The starting design was a nanobody modelled against an asterid protein with a ubiquitin-like protease domain.

Target: MADARVLDYKDTVLRSSDLDILRGPCYLNDQIIGFYFQYLASSFDCDDILLVPPSLSFWLTHTQDLDNQSVAPMDFCSKKVIIFSVNDNEDFGRGDDGSHWSLLVYDRSMNAFVHHDSMEGANNLHAVKLYEAVKPFVGRAAVASAKPKSSSSSAGNHNNNKKKEPAANNSMPSAASTAPPAFIESSSTPQQMNGYDCGLYVIAIARIICQRHTSNSKKKAENWFPALQKHVNASVELTLRDEVMKLIEDLRISD

Starting nanobody: QVKLEESGGGLVQAGGSLRLSCAASGRTDDIKLMGWFRQTPGKERELVAAIIWSFGFRHYADSVKGRFTISRDNAKSTVYLQMNSLKPEDTAVYYCAARVSIGDGFYWGPGTQVTVSS

Predicted structure:
């Protein structure tokens, strides 16, 4: 009856009801995805990667008036890879809508957001909304957009000419150096076979991205797309829930 | 599940200050964010300020930046809104809001009136 606490992991409390959801067969909730993102962040321990909690990604999607001060604690400009979840709930004030999860990934080397959706097309509009909200704060456009509004910006004024921007060696065109990040709807994302395991694809894809980025091999320069094709398939739907359940139990015992 | 109670509203002259408090009770460990919305008669509630537990993320509406400060006391799941340099346009009912999950929507307090006289 009481929804007992099962695991207190960093910023997330997992309860018996969360584990019932994880057992399935049902959509994952933001607690499970958020837990797994925190686990990935701890496991790979890479200052270059930011895994954005699902609740924050949802907030950013639905919030107006974002500015550099709002996003400063996340330090987007120092990150090489930023991983967001996307949810299709459009009812910001009311609950129980939204079931589909997908992944939006900013990659600094490509200067692009890549949307991975295991039901191709389903979350495109929601992903674009998140992209539009956050793109002013990443990439080279973030440097240009840091110019003060009227009188409120403090950081932009101090740093305008103190350090050459790293993009400009030997006559790069200035328009190219300030291009906004692109949005790419990936056509090669592994597709789910059932109607409810999109959250498993989100965490599986996020894991592959983290693994490739922190690999000690020279393959670190390659993007993660081929690894997704190789390692993420419908077997995720058969095994990943049990794998995450085992992880939670192992973490409980280690506490 | 989550119950919110505001305090600290009242009447203040333009240029003055007021401090709102919101205490959360119930399943407060599940809260991911808390914040303040305000509403004038005939208009929709508008976001004023929010704090998200992750990263210490704080957000303010443009109309209050530099004048209002949101903060929290982690031990009590209490948030505060320090409102300085108040203007008559800040007159509204102020609602505390909390969110547990994307699926649950906002939990709302009953609201507290703030009136700024010119």
């Amino acid at each position: 009856m009481a929804d007992a606490r099962v695991l207190d992991y960093k910023d997330t409390v997992l309860r018996s009801s969360d584990l019932d959801i994880l057992r399935g067969p049902c959509y994952l909730n933001d607690q499970i995805i958020g837990f797994y993102f925190q686990y990935l962040a701890s496991s790979f321990d890479c200052d270059d990667i930011l895994l954005v909690p699902p609740s924050l990604s949802f907030w950013l999607t639905h919030t107006q008036d974002l500015d550099n001060q709002s996003v400063a604690p996340m330090d987007f400009c120092s990150k090489k890879v930023i991983i967001f979840s996307v949810n299709d709930n459009e009812d910001f004030g009311r609950g129980d809508d939204g079931s589909h999860w997908s992944l939006l990934v900013y990659d600094r080397s490509m200067n692009a957001f890549v949307h991975h959706d295991s039901m191709e097309g389903a979350n495109n509009l929601h992903a674009v909304k998140l992209y539009e909200a956050v793109k002013p704060f990443v990439g080279r456009a973030a440097v240009a957009s840091a110019k003060p509004k009227s009188s409120s910006s403090s950081a932009g004024n101090h740093n305008n000419n103190k350090k050459k921007e790293p993009a400009a060696n030997n006559s790069m065109p200035s328009a190219a150096s300030t291009a906004p990040p692109a949005f790419i709807e990936s056509s090669s994302t592994p597709q789910q076979m059932n109607g409810y395991d999109c959250g498993l694809y989100v965490i599986a894809i996020a894991r592959i991205i983290c693994q490739r980025h922190t690999s000690n091999s020279k393959k670190k320069a390659e993007n993660w797309f081929p690894a997704l094709q190789k390692h993420v398939n419908a077997s995720v739907e058969l095994t990943l829930r049990d794998e995450v359940m085992k992880l939670i139990e192992d973490l409980r015992i280690s506490d | 599940q989550v119950k919110l109670e505001e305090s600290g509203g009242g009447l203040v002259q333009a240029g003055g200050s007021l401090r709102l408090s919101c205490a959360a009770s119930g399943r407060t460990d599940d809260i991911k964010l808390m914040g303040w919305f305000r509403q004038t008669p005939g208009k929709e509630r508008e976001l004023v300020a929010a704090i998200i537990w992750s990263f210490g993320f704080r957000h303010y509406a443009d109309s209050v930046k530099g004048r209002f400060t949101i903060s929290r006391d982690n031990a009590k799941s209490t948030v505060y809104l320090q409102m300085n340099s108040l203007k008559p346009e800040d007159t509204a009912v102020y609602y505390c809001a909390a969110r547990v999950s994307i699926g649950d929507g906002f939990y709302w307090g009953p609201g507290t009136q703030v009136t700024v006289s010119s």

Numbering runs sequentially along each chain, without an antibody scheme. The nanobody's CDR2 lay across a hydrophobic, largely helical target patch around L56, W59 and M74. CDR3 reached the target's F58, F92 and W101, while CDR1 formed salt bridges with its D3, R5 and R15.

All structures and outcomes here were computed, and none was confirmed by experiment. Each trial was compared with the template, the best design up to that point.

## Trial 1: CDR1 and CDR2

With K32E, L33W and F55Y, predicted affinity was far lower. Binder residue 32 lost its hydrogen bond to the target's Q31, while the larger W33 added contact with target F92, and Y55 kept the same hydrophobic neighbours. The lost bond, extra bulk or added hydroxyl could each have contributed.

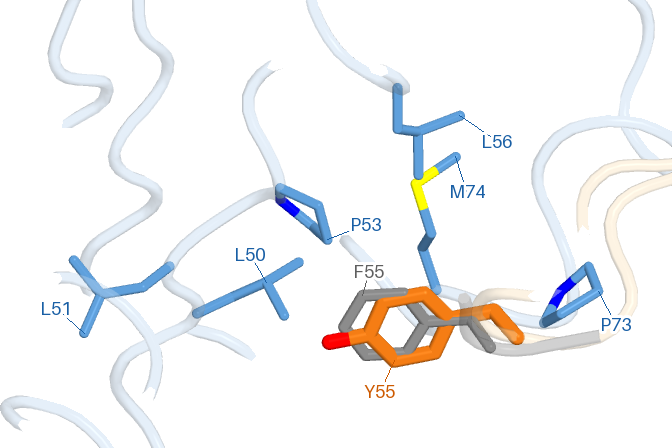
F55Y beside target L50, P53, L56 and M74, with the old side chain gray, the new one orange and target residues blue. In every panel, a dashed line is a polar contact in that particular model; the description keeps to bonds found in a majority of the models.

## Trial 2: CDR2 and CDR3

I52L, F55Y and I102P made the nanobody much less likely to bind, by the model, and no reliable placement emerged. Binder I102 had packed against target F58 and W101 and hydrogen-bonded through its backbone to target D30. Proline lacks a backbone NH, making it a plausible but unproven culprit.

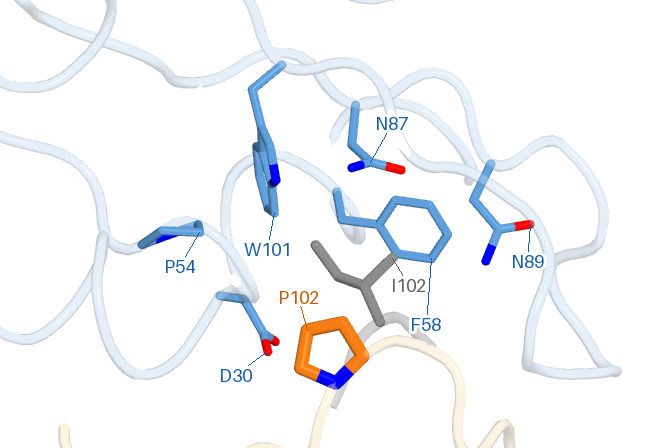
I102P laid onto the earlier pose, near target D30, F58 and W101.

## Trial 3: Position 103

The G103L variant was predicted to bind more tightly and became the template. Where the CDR3 glycine had only grazed the target, leucine packed against its N29 and G98, probably filling unused space. Nearby, binder S101 gained a hydrogen bond to target D30.

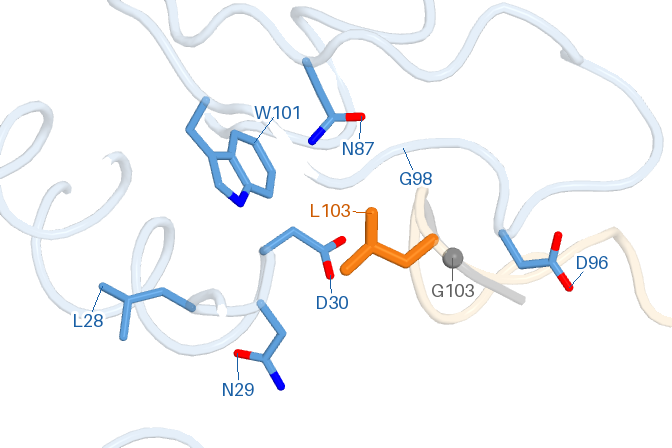
G103L near target N29, G98 and W101.

## Trial 4: Position 33

L33K was predicted to be severely damaging. The CDR1 lysine still touched target W59 and formed a salt bridge with target D91, but binder L47 and A50 both lost contact with W59. A long, charged side chain apparently disturbed this hydrophobic cluster.

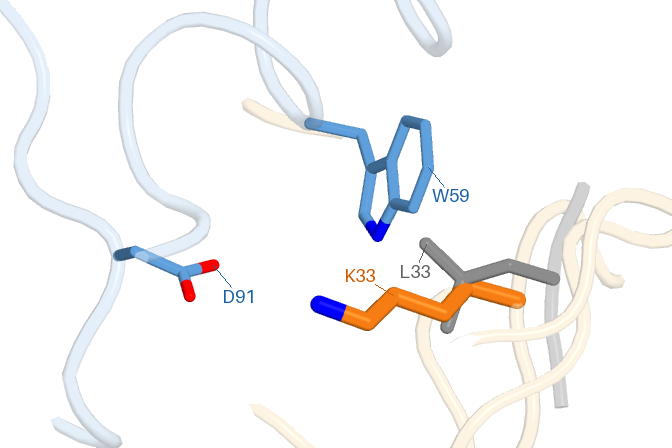
L33K with target W59 and D91.

## Trial 5: All three loops

D30L, R58P and F106H left predicted affinity about the same, and were not kept. Binder residue 30 gave up its salt bridge to target R15, and residue 58 remained peripheral. H106 traded packing on target F92 for a hydrogen bond to the target's G93 backbone, so gains may have offset losses.

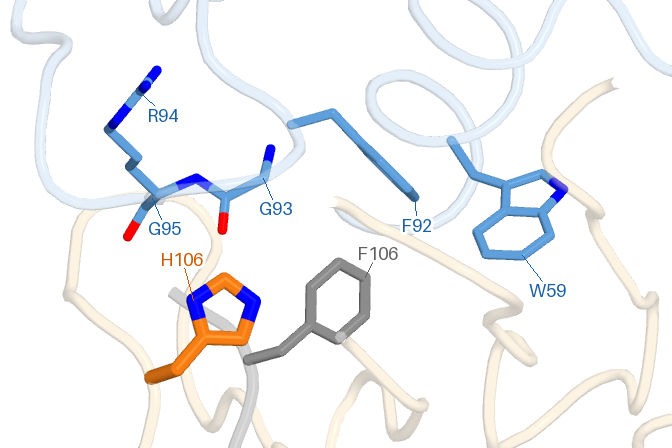
F106H near target F92 and G93.

## Trial 6: All three loops

After D29R, F57H and I102K, the modelled interaction was far weaker, with no dependable binding geometry. Binder D29 had paired with target R5, which arginine would be expected to repel. The other mutations put polar groups where binder F57 and I102 had made extensive hydrophobic contacts.

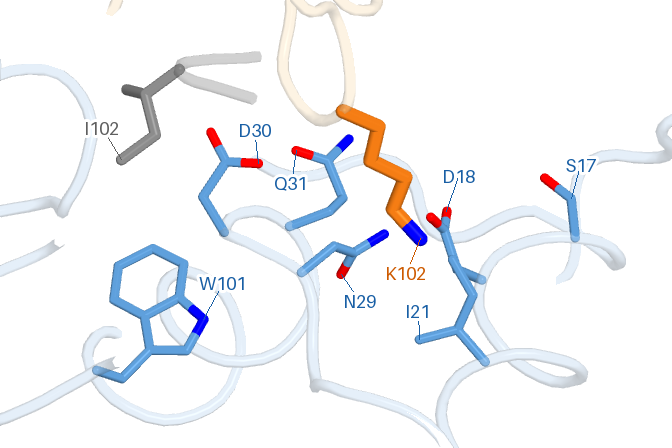
I102K superimposed on the earlier pose, near target D30, Q31 and W101.

## Trial 7: CDR2 and CDR3

Combining I52L, R58T and R99W lowered predicted affinity. The mutations at 52 and 58 changed little locally, while W99 added packing on target S55 but lost arginine's hydrogen bond to the target's F92 backbone. Binder F55 and F57 both shed hydrophobic contacts, suggesting that CDR2 sat less well.

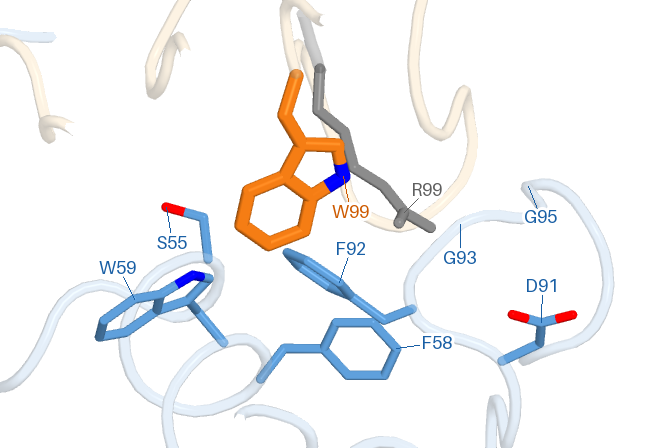
R99W among target S55, F58 and F92.

## Trial 8: Position 30

D30N was predicted to be tolerated, with no real gain, and the template stayed. Asparagine exchanged the salt bridge to target R15 for hydrogen bonds to target V13 and Q31. Binder D29 took over the pairing with R15, which may have compensated.

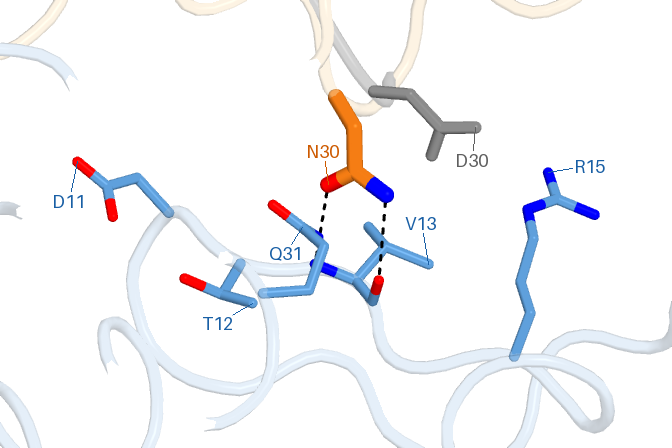
D30N near target V13, R15 and Q31.

## Trial 9: Position 101

The S101R variant was predicted to bind more weakly. Arginine reached target D18 for a salt bridge but lost serine's hydrogen bond to target D30. Binder F57 and H59 also lost packing on target L60 and L66, so the longer side chain may have shifted the nanobody.

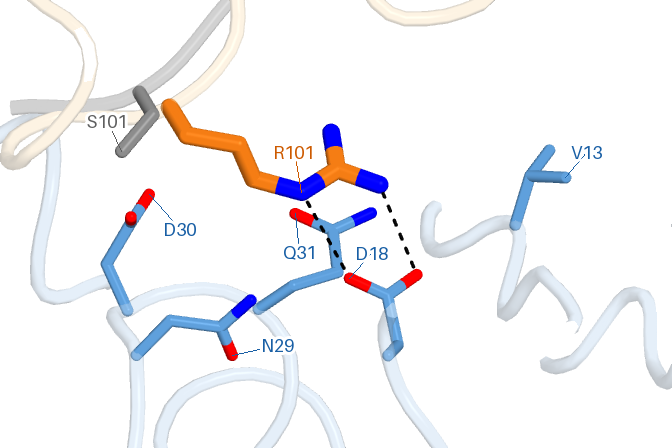
S101R with target D18, D30 and Q31.

## Trial 10: CDR1

R27D, D29Q and D30E weakened the modelled interaction. Binder D27 and E30 both paired with target R15, but the salt bridges to target D3 and R5 disappeared. Concentrating negative charge on one arginine may have been a poor exchange.

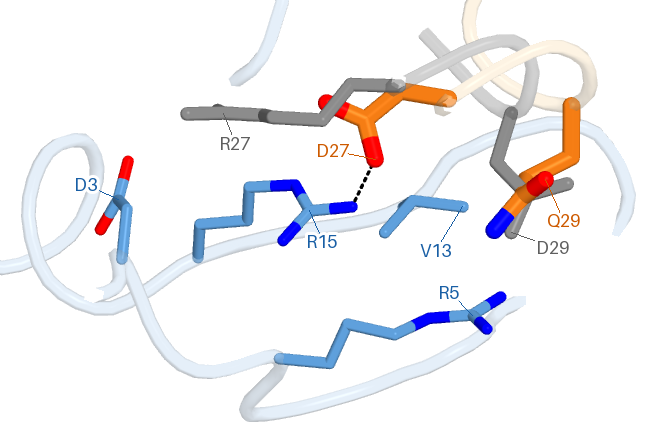
R27D and D29Q near target D3, R5, V13 and R15.

## Trial 11: CDR2 and CDR3

Together, S54A, R99M and G105P were predicted to be advantageous, and all joined the template. Binder A54 packed on target P53 and binder P105 on target R94 and G95, where their predecessors had made only glancing contact. M99 lay against target S55, giving up arginine's contacts with target F58 and F92. Closer packing and a stiffer CDR3 could explain the gain, though no mutation was tested alone.

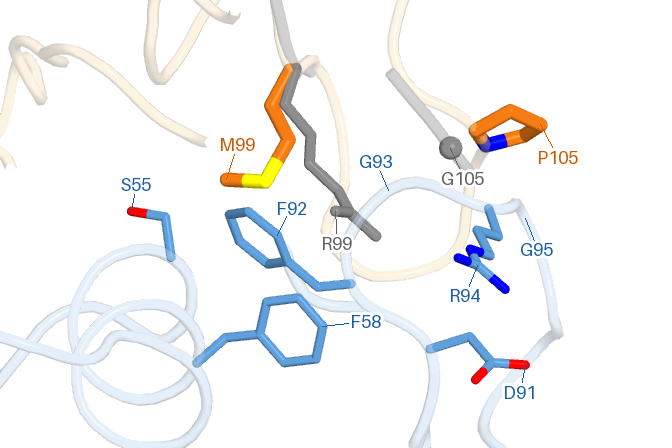
R99M and G105P near target S55, F58, R94 and G95.

## Trial 12: CDR1 and CDR3

Predicted affinity fell with R27K, I102E and L103R. Binder K27 lost the salt bridge to target D3, and R103 gained a hydrogen bond to the target's L28 backbone but left its G98. E102 kept its backbone hydrogen bonds while placing a negative charge beside target D30, probably an unfavorable pairing.

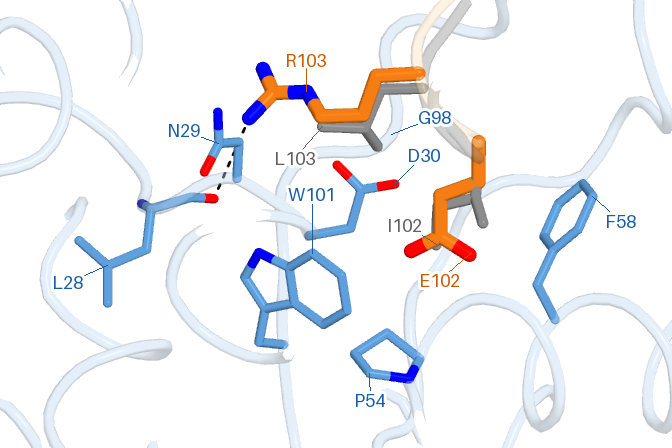
I102E and L103R near target L28, N29, D30 and W101.

## Trial 13: Position 104

D104K made no appreciable difference to predicted affinity and was not carried forward. It removed a negative charge near target D97, but lysine hardly reached the target. Binder L103 and P105 each lost some packing, perhaps cancelling any benefit.

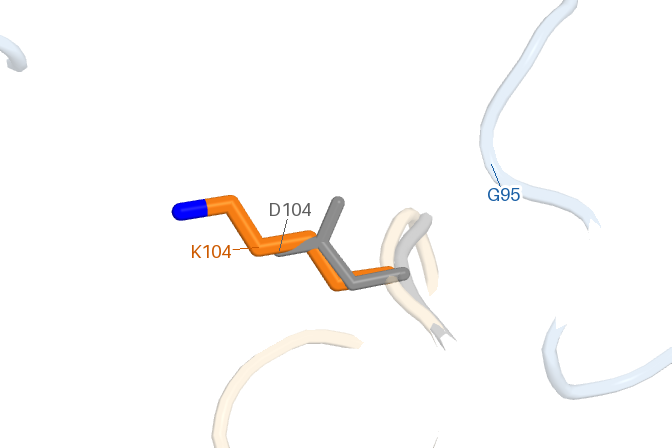
D104K beside target G95.

## Trial 14: CDR2 and CDR3

A variant carrying F55W, F57H and L103Y was less likely to bind, by the model. Binder W55 kept the same partners, and Y103 added hydrogen bonds to target N87 and W101. However, binder H57 lost contact with target W59 and L60, and binder L47 and A50 also left W59. Poorer hydrophobic packing may have outweighed the new bonds.

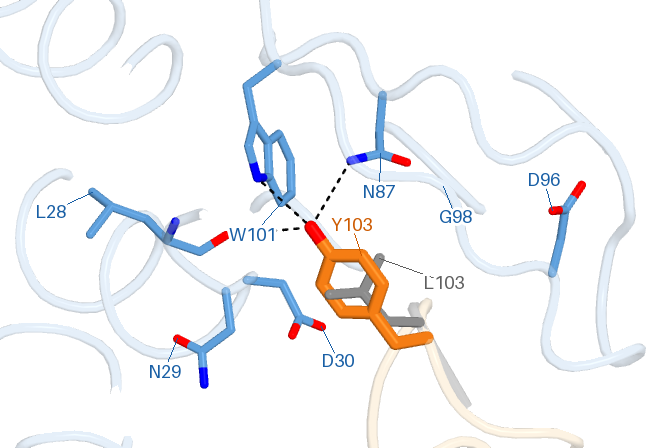
L103Y near target N29, N87, G98 and W101.

## Trial 15: CDR1 and CDR3

The modelled interaction got weaker with D29E, S101Q and L103T. Binder E29 paired with both target R5 and R15, and Q101 hydrogen-bonded to target N29 in place of D30. The shorter T103 only skimmed the surface, plausibly surrendering what leucine had gained.

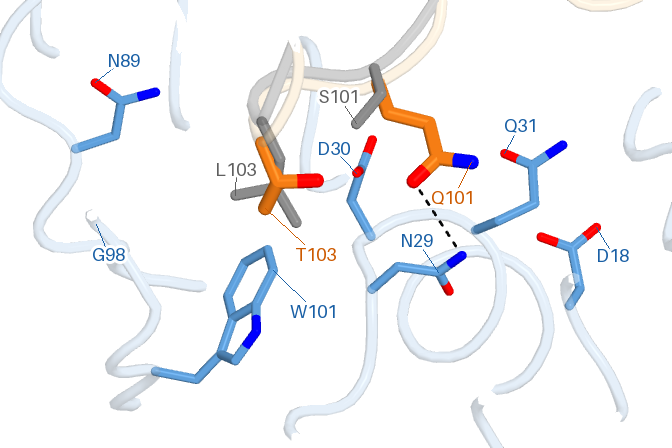
L103T and S101Q near target N29, D30 and G98.

## Trial 16: Position 52

Predicted affinity held steady with I52V, leaving the template unchanged. The smaller CDR2 side chain kept contact with target W59 and added target L56, while binder R58 gained a backbone hydrogen bond to target S70. These extra contacts brought no clear benefit.

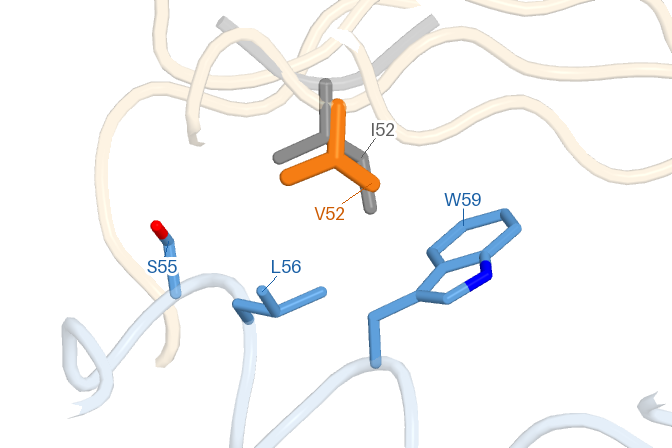
I52V beside target L56 and W59.

## Trial 17: CDR1 and CDR2

With L33A, I52V and R58T, the nanobody was predicted to bind more tightly, and all three were kept. Binder A33 still touched target W59, and binder M99 now reached it too, although binder F57 and H59 no longer did. V52 and the backbone of T58 repeated the contacts gained in trial 16. Since I52V alone had been neutral, the gain probably required L33A, R58T or both, perhaps by making room around the target's tryptophan.

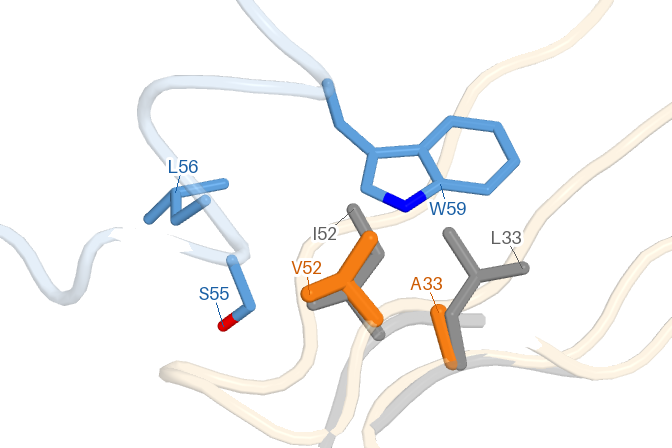
I52V and L33A near target S55, L56 and W59.

## What this target wants

The best design came from trial 17 and was predicted to bind far more tightly than the start, with a confidently modelled interface. It carried L33A, I52V, S54A, R58T, R99M, G103L and G105P.

Final nanobody: QVKLEESGGGLVQAGGSLRLSCAASGRTDDIKAMGWFRQTPGKERELVAAIVWAFGFTHYADSVKGRFTISRDNAKSTVYLQMNSLKPEDTAVYYCAAMVSILDPFYWGPGTQVTVSS

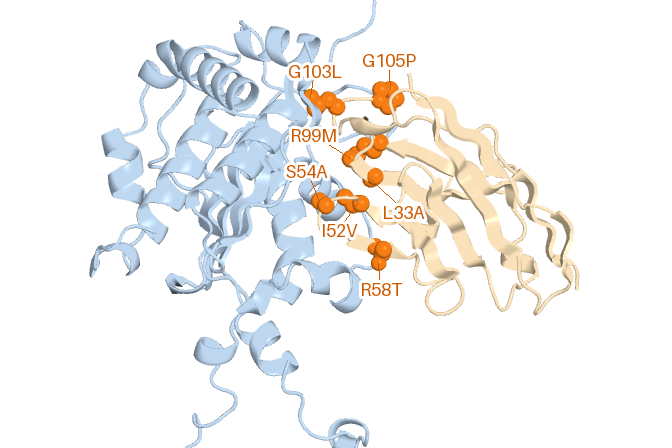
The final complex, with the target pale blue, the binder pale orange and side chains that differ from the start as orange spheres.

The predictions favored compact, nonpolar side chains around the target's L56 and W59, supplied by binder A33, L47, A50, V52 and A54, with M99 alongside. Binder F55 and F57 covered the adjoining hydrophobic patch. Every variant that replaced either phenylalanine had lower predicted affinity, though each also carried other mutations.

In CDR3, the predictions favored a small hydrogen-bonding S101 facing target D30, a hydrophobic I102 against target F58 and W101, and leucine at 103, the only mutation to improve the template by itself. Binder P105 and F106 covered the target loop from F92 to G95. CDR1 supplied salt bridges to target R5 and R15, but the charge at binder position 30 appeared dispensable, as did that at 104.

The predictions argued against lysine at binder position 33 and arginine at 101 and, less directly, against proline or a charge at 102. A new salt bridge did not appear to make up for disturbed packing in the hydrophobic centre of this interface.